Biochemist: Here are the two sequences.

The target, a PEGA domain-containing protein from Azospirillaceae: MGNNMKRLSPLAGLLALAACTAPVTTVKTVDSSPHLAVQNASVTAVLIVDGKSMGAASAYDGAKQFLTLTTGTHQVEVQDQGRRVYAETIYLGDAVTKTITVP

The starting minibinder: SDDIEKVDWYLDSFFEWAENMADNSEEIRKSNGEFYAKFAAKFKKRGSDRIRKKLRKHLKEAKSPIAKEILKELLEVIEKEEQ

Predicted complex (target, then binder):
């Protein structure tokens, strides 16, 4: 029977107070946005996401930097001097880092 | 050879990035700013008038205050190097 049967009273009281207000806690959502990294991009290539230029594709190599996006579906292209060299529609879940590789 | 159409394409992509992404992080802004500045400097002697006209057109069209600041800064760099 021991102390473990103290019933949860201490724990229950604590949980009741916290759970009613916030718990949750919280905040695990702080900065859980997904990230995109690009491998094998030419130094002249531009990353385009959802039809908008994100700049030099090689800047988002996952080692120095990655691109933070919203959770959900994104249209991702890499264009080099106006030519499309990669194009996919991808889904990014919370806290995911997706790496694409330009062929 | 003469890649003036490629210059136009890069300057248009620079404008799009400045309007939409330059407010993201300091590191991304620095990396992309250096990328486009090096590209513009490469064509400075052959197409500086076209580059300036294009950047001034984009500056007039820019809606984002950050994009306007970035475009002004790039123009100043290009014009200084022409002395």
């Amino acid at each position: 029977m021991g102390n473990n049967m103290k019933r949860l009273s201490p724990l229950a009281g604590l949980l009741a107070l916290a759970a009613c207000t916030a718990p949750v806690t919280t905040v695990k959502t702080v900065d859980s946005s997904p990230h995109l990294a690009v491998q094998n991009a030419s130094v002249t290539a531009v990353l385009i996401v959802d039809g908008k230029s994100m700049g030099a594709a090689s800047a988002y190599d996952g080692a120095k930097q990655f691109l933070t996006l919203t959770t959900g579906t994104h249209q991702v292209e890499v264009q080099d001097q106006g030519r499309r060299v990669y194009a996919e529609t991808i889904y990014l879940g919370d806290a995911v880092t997706k790496t694409i590789t330009v062929p | 050879s003469d890649d003036i159409e490629k210059v136009d394409w890069y300057l248009d992509s620079f404008f799009e990035w400045a309007e939409n992404m330059a407010d993201n992080s300091e590191e991304i802004r620095k990396s992309n700013g250096e990328f486009y500045a090096k590209f513009a400097a490469k064509f400075k002697k052959r197409g500086s008038d076209r580059i300036r006209k294009k950047l001034r057109k984009h500056l007039k069209e820019a809606k984002s205050p950050i994009a306007k600041e970035i475009l002004k800064e790039l123009l100043e760099v290009i014009e200084k190097e022409e002395q």

Which site are we discussing?

Structural biologist: A patch of target strands and loops around V43 to V46, S53 to Y60, Q65 and Q79 to G82. The starting binder has no reliable placement on the target. All structures and binding changes here are computed, with nothing measured in a lab. Each trial is compared with the incumbent, the best design so far.

Biochemist: How would you describe the impact of W9F, S13D and I28L on binding?

Structural biologist: Positive in the prediction, so this becomes the incumbent. From the binder's first helix, F9 rests on the target's V46, Q79, Q81 and G82, while D13 lies against V46 and hydrogen-bonds to S53. From the second helix, L28 meets the target's Y60 and Q65. Two hydrophobic contacts and a polar one plausibly settle the binder, though no single swap can take the credit.

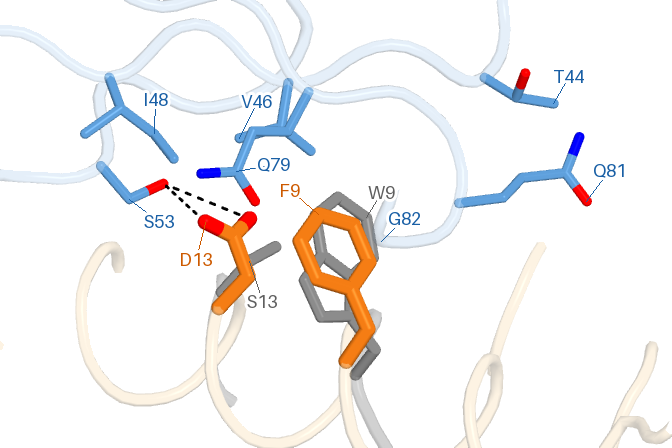
W9F and S13D near the target's V46, S53 and Q81, with old side chains gray, new ones orange and target residues blue. Dashes in these pictures mark polar contacts in a single prediction; the discussion ignores those that don't recur across predictions.

Biochemist: Do S31I, in the second helix, and S64T, in a loop, make it a better binder?

Structural biologist: Yes, a far better one by prediction, and both are kept. The contacts don't explain it: S31 grazes the target's A59 and Q65, I31 grazes only A59, and position 64 makes no lasting contact either way.

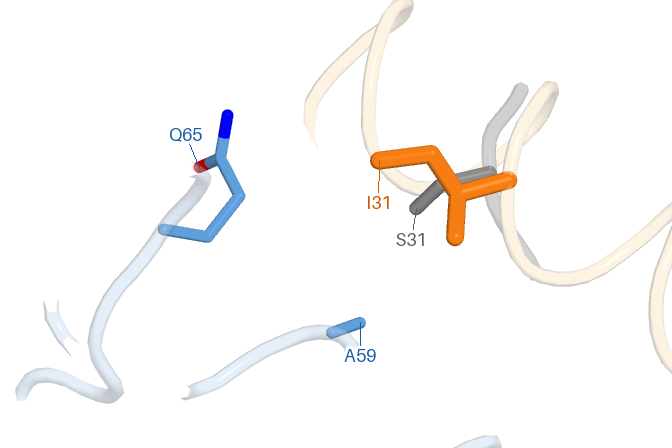
S31I beside the target's A59 and Q65.

Biochemist: Pick the word for binding with W17Q and F35D: stronger or weaker?

Structural biologist: Much weaker, as modelled, with no dependable pose. The incumbent's W17, in the first helix, brushes the target's S53 to G55, and its F35, in the second, covers T44, V46 and A56. A charged aspartate probably suits that largely nonpolar patch poorly.

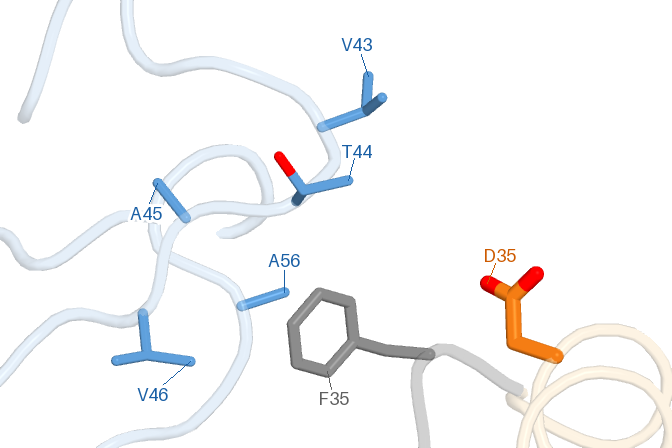
F35D overlaid on the earlier pose, near the target's T44, V46 and A56.

Biochemist: Hypothetically, would Y10H, D13M and I31H make binding worse or better?

Structural biologist: Far worse, the prediction says, and the placement becomes uncertain. Y10, in the first helix, hydrogen-bonds to the backbone of the target's T44 and Q81, which the shorter histidine may not reach. Methionine also cannot reproduce D13's bond to the target's S53.

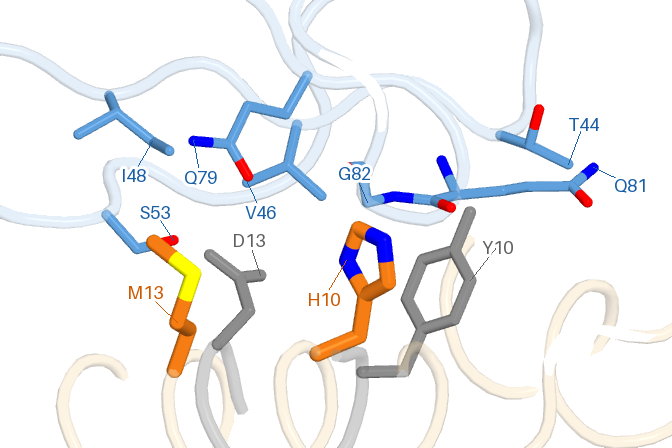
Y10H and D13M near the target's T44, V46, S53 and Q81.

Biochemist: After F9I, N20L and N32R, does it bind more or less avidly?

Structural biologist: Much less avidly in the model, which finds no settled pose. The first helix loses F9's flat ring and N20, which leans on the target's K52. In the second, N32 hydrogen-bonds to the backbone of the target's M54 and A56, a close fit that a long arginine may spoil.

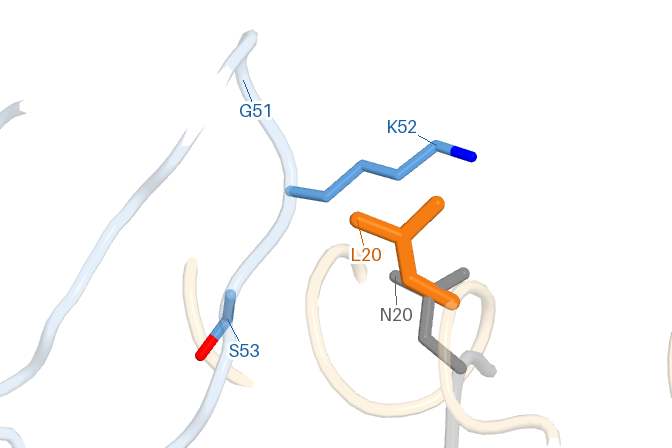
N20L overlaid on the earlier pose, near the target's G51, K52 and S53.

Biochemist: What impact do I4K, L28I and K38R have?

Structural biologist: Negligible, by prediction, so the incumbent stays. Position 4, in the first helix, remains off the interface, and I28 meets the target's Y60 and Q65 as leucine does. R38, in the second helix, adds a bond to the target's V43 backbone, and Y10 and W17 gain some packing, without net benefit.

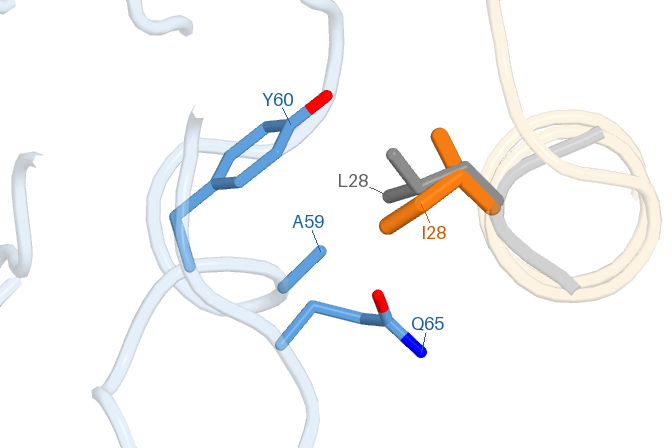
L28I beside the target's A59, Y60 and Q65.

Biochemist: Do D13L, I31P and Y36E make a better binder?

Structural biologist: No, a far worse one as computed, with no trustworthy placement. The incumbent's D13 and second-helix Y36 both hydrogen-bond to the target's S53, and Y36 also lies on G55. Both are replaced, and proline may distort the second helix too.

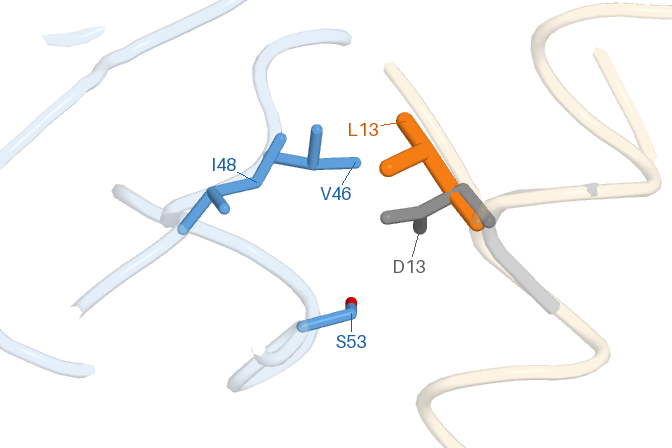
D13L overlaid on the earlier pose, near the target's V46, I48 and S53.

Biochemist: With S25N, I31W and F35Q, stronger or weaker?

Structural biologist: Predicted to be much weaker, and the pose is lost. The binder's loop residue S25 only skims the target's Q65, so I suspect the other swaps. Glutamine gives up F35's hydrophobic face, and tryptophan may crowd the target's A59.

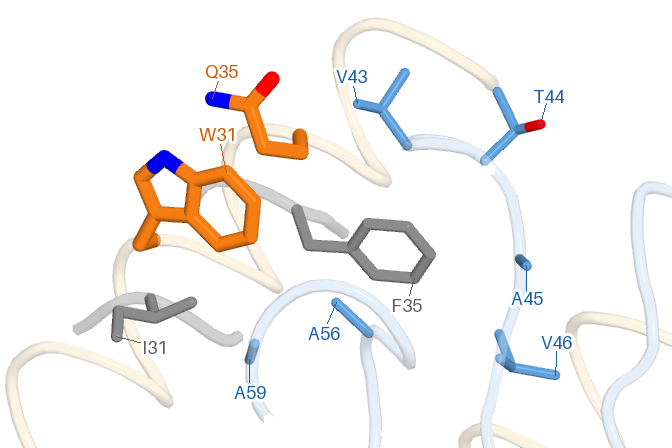
F35Q and I31W overlaid on the earlier pose, near the target's T44, V46, A56 and A59.

Biochemist: Would D2E, in the first helix, with F39V and G47Y, in the second, make binding worse or better?

Structural biologist: Better, in the prediction, and this is the new incumbent. None of the new side chains steadily touches the target, and V39 gives up F39's contact with the target's T44. The pose shifts, so that W17 packs against the target's M54 and Y36 loses its bond to S53. The benefit may be indirect, perhaps through the new seating or a steadier helix without glycine.

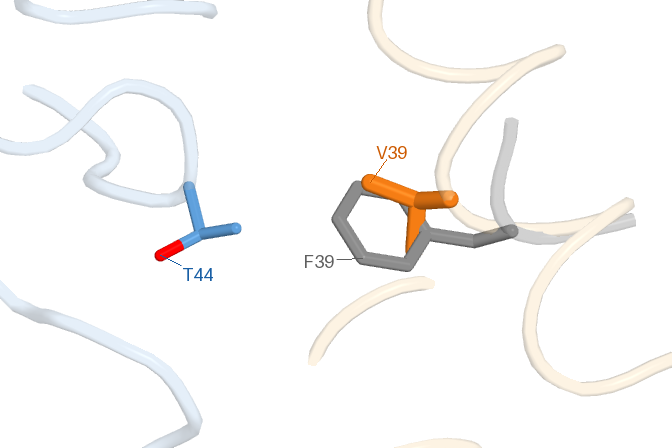
F39V beside the target's T44.

Biochemist: After F9H, Y10H and D13Q, more or less avid?

Structural biologist: Far less, the model suggests, with no clear docking position. All three incumbent residues rest on the target's V46. Two polar histidines probably cover it poorly, and the bonds made by Y10 and D13 are put at risk.

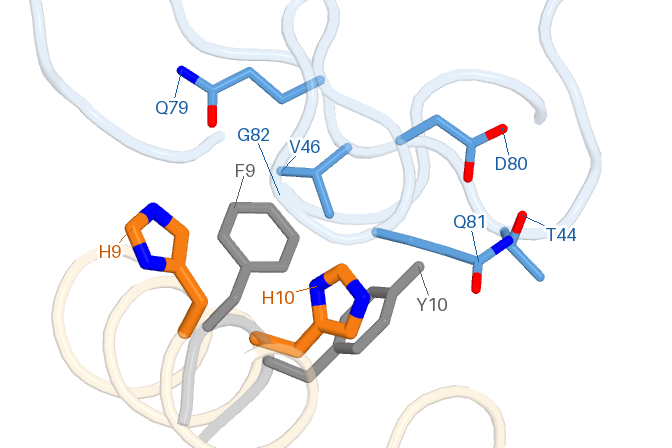
F9H and Y10H overlaid on the earlier pose, near the target's T44, V46 and Q81.

Biochemist: How would you describe the impact of E16A, E27T and F35Y?

Structural biologist: Negative, as predicted. Position 16 in the first helix and 27 in the second still just brush the target's S53 and Q65, respectively. Y35 stays on the target's V46 and A56 but trades packing on T44 for a bond to its backbone. That hydroxyl may not repay the cost of leaving water.

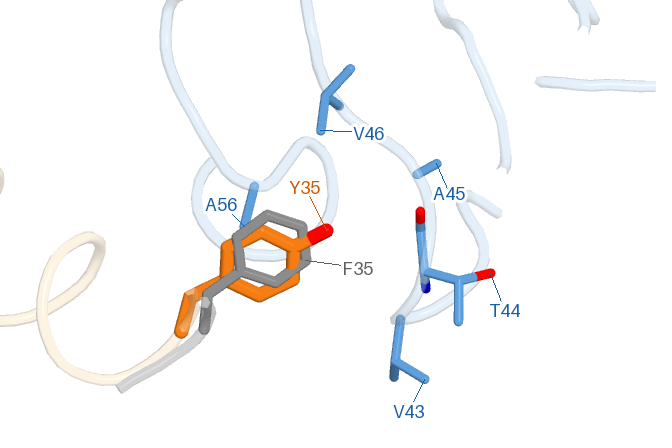
F35Y among the target's T44, V46 and A56.

Biochemist: Do E16I, L28Y and N32L improve the binder?

Structural biologist: No, it is modelled as far worse and cannot be placed reliably. Leucine's side chain cannot make N32's bond to the target's A56 backbone, and tyrosine may be too bulky where L28 meets the target's Y60 and Q65.

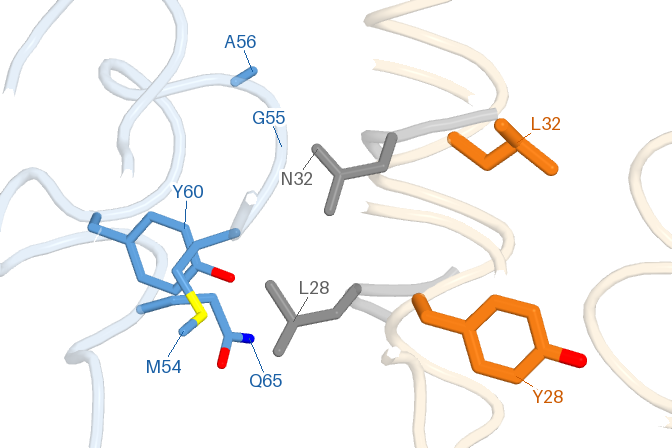
N32L and L28Y overlaid on the earlier pose, near the target's G55, A56, Y60 and Q65.

Biochemist: K6R, F9D and F35V: stronger or weaker?

Structural biologist: Much weaker by prediction, with no stable pose. K6, in the first helix, hydrogen-bonds to the target's Q81, which arginine might also manage. The likelier trouble is losing two rings from the target's V46, one to a charge and one to a smaller side chain.

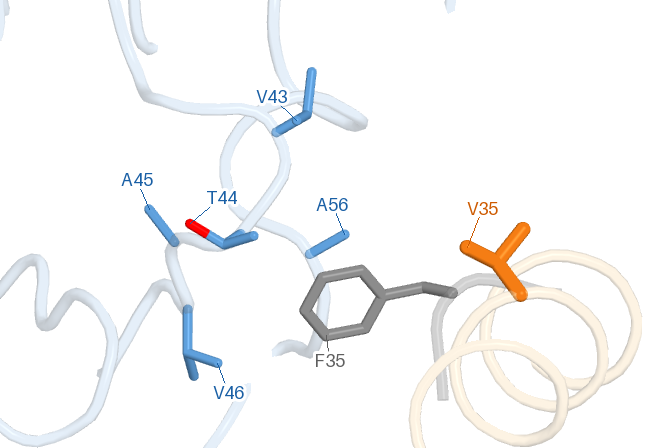
F35V overlaid on the earlier pose, near the target's T44, V46 and A56.

Biochemist: Would N24L, in a loop, and A37I, in the second helix, be worse or better?

Structural biologist: Worse, as computed. Neither original residue holds a contact. In a shifted pose, L24 grazes the target's M54 and Y60, I37 reaches its L11 and L14, and the binder's N32 and Y36 gain hydrogen bonds. These added contacts don't account for the decline.

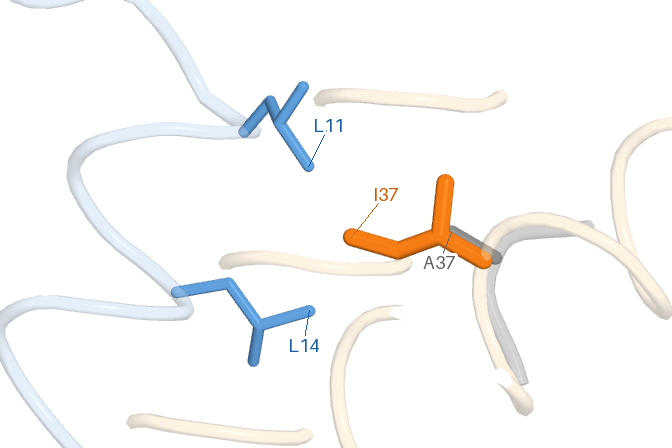
A37I beside the target's L11 and L14.

Biochemist: After D13T, W17A and K54R, is binding more or less avid?

Structural biologist: Far less avid in the prediction, though a pose survives. T13 still touches the target's V46 but bonds to S53 through backbone. W17 spans the target's S53, M54 and G55, whereas A17 reaches only S53, and Y36 comes off G55. The binder's position 54, in the second helix, makes no contact, so the missing tryptophan is my main suspect.

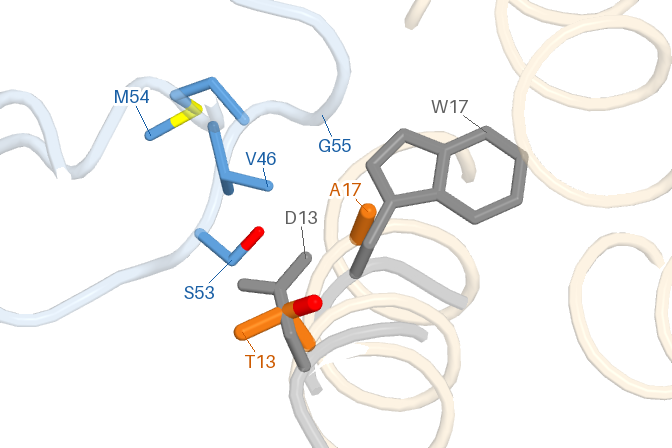
W17A and D13T near the target's V46, S53, M54 and G55.

Biochemist: And the impact of D23E, in a loop, with K38R?

Structural biologist: Negligible in the model, so neither is kept. Both preserve charge, and neither position steadily touches the target before or after.

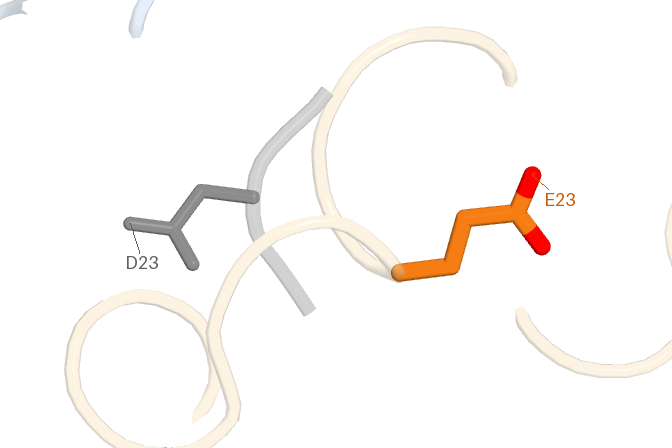
D23E, with no target residue close enough to draw.

Biochemist: Do Y10H, E27D and K42R make a better binder?

Structural biologist: No, the predicted binding is far worse and the pose unreliable. E27 and K42, in the second helix, merely skim the target's Q65 and Q81, and their swaps are conservative. That points to losing Y10's backbone bonds and its packing on the target's V46 and Q81, though Y10H is not tested alone.

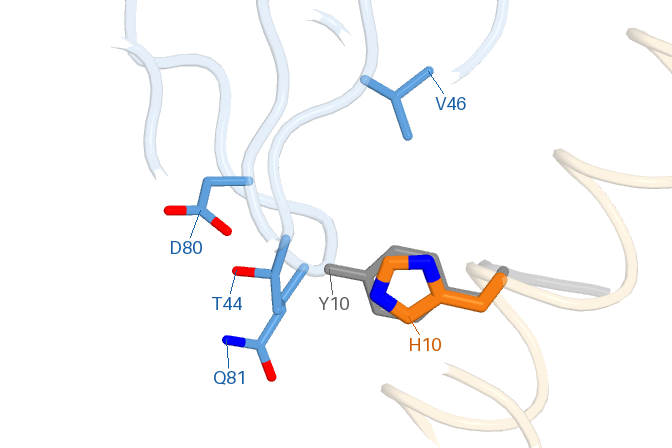
Y10H near the target's T44, V46 and Q81.

Biochemist: With N24L and E82M, stronger or weaker?

Structural biologist: Weaker, by prediction. L24 brushes the target's Y60, Y36 regains its bond to S53, and position 82, in the third helix, stays clear. Both N24L variants decline, so asparagine may suit the binder's loop better, but the contacts give no clear reason.

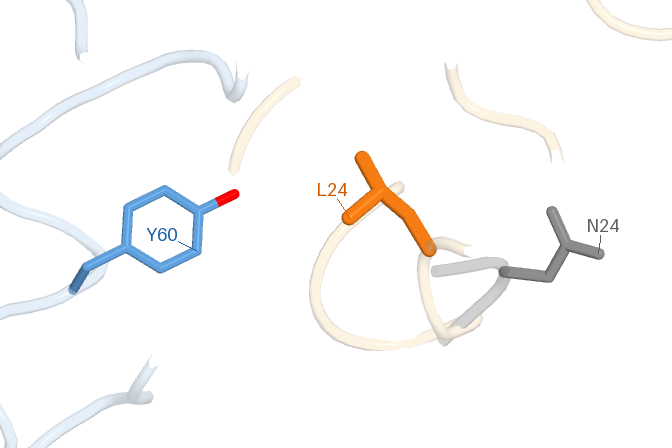
N24L beside the target's Y60.

Biochemist: Would D13N and L28S make binding worse or better?

Structural biologist: Worse, as modelled. N13 keeps aspartate's contacts with the target's V46 and S53 and adds a backbone bond. S28 hydrogen-bonds to the target's Y60 but loses leucine's packing on Y60 and Q65, probably the costlier change.

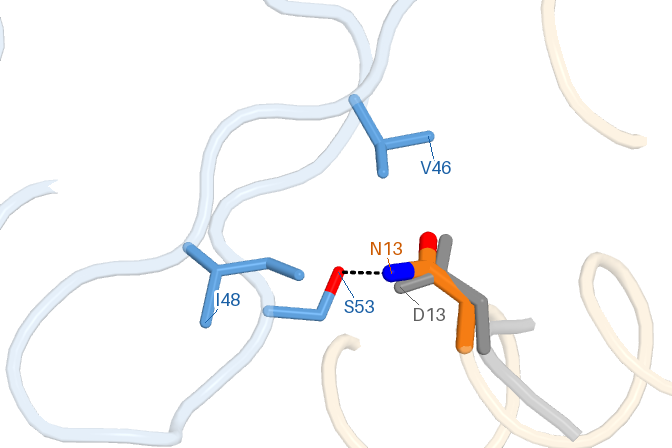
D13N near the target's V46, I48 and S53.

Biochemist: Which design comes out best overall?

Structural biologist: The one carrying W9F, S13D, I28L, S31I, S64T, D2E, F39V and G47Y. It has a confident modelled interface and is predicted to bind far better than the start.

Its sequence is: SEDIEKVDFYLDDFFEWAENMADNSEELRKINGEFYAKVAAKFKKRYSDRIRKKLRKHLKEAKTPIAKEILKELLEVIEKEEQ

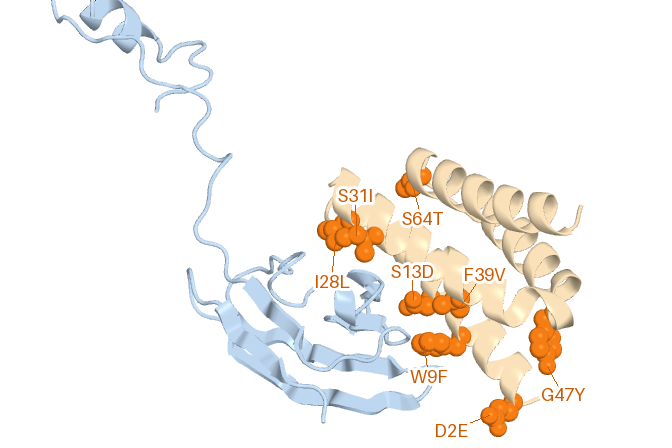
The final complex, with the target pale blue, the binder pale orange and side chains that differ from the start as orange spheres.

Biochemist: So what does this target want from a binder?

Structural biologist: The predictions favor aromatic rings around the target's V46, supplied by the binder's F9, Y10 and F35, with Y10 also bonding to target backbone. They favor the binder's W17 and Y36 over the target's S53 to G55 strand, and leucine or isoleucine at binder position 28 against Y60 and Q65. The binder's polar contacts come from K6 to the target's Q81, D13 to S53, and N32 to the A56 backbone.

Since the swaps come in groups, individual roles are inferred. Still, the predictions argue against shrinking those rings or making them more polar, putting hydrophobic side chains at binder positions 13, 24 or 32, and trading nonpolar packing for an extra hydrogen bond.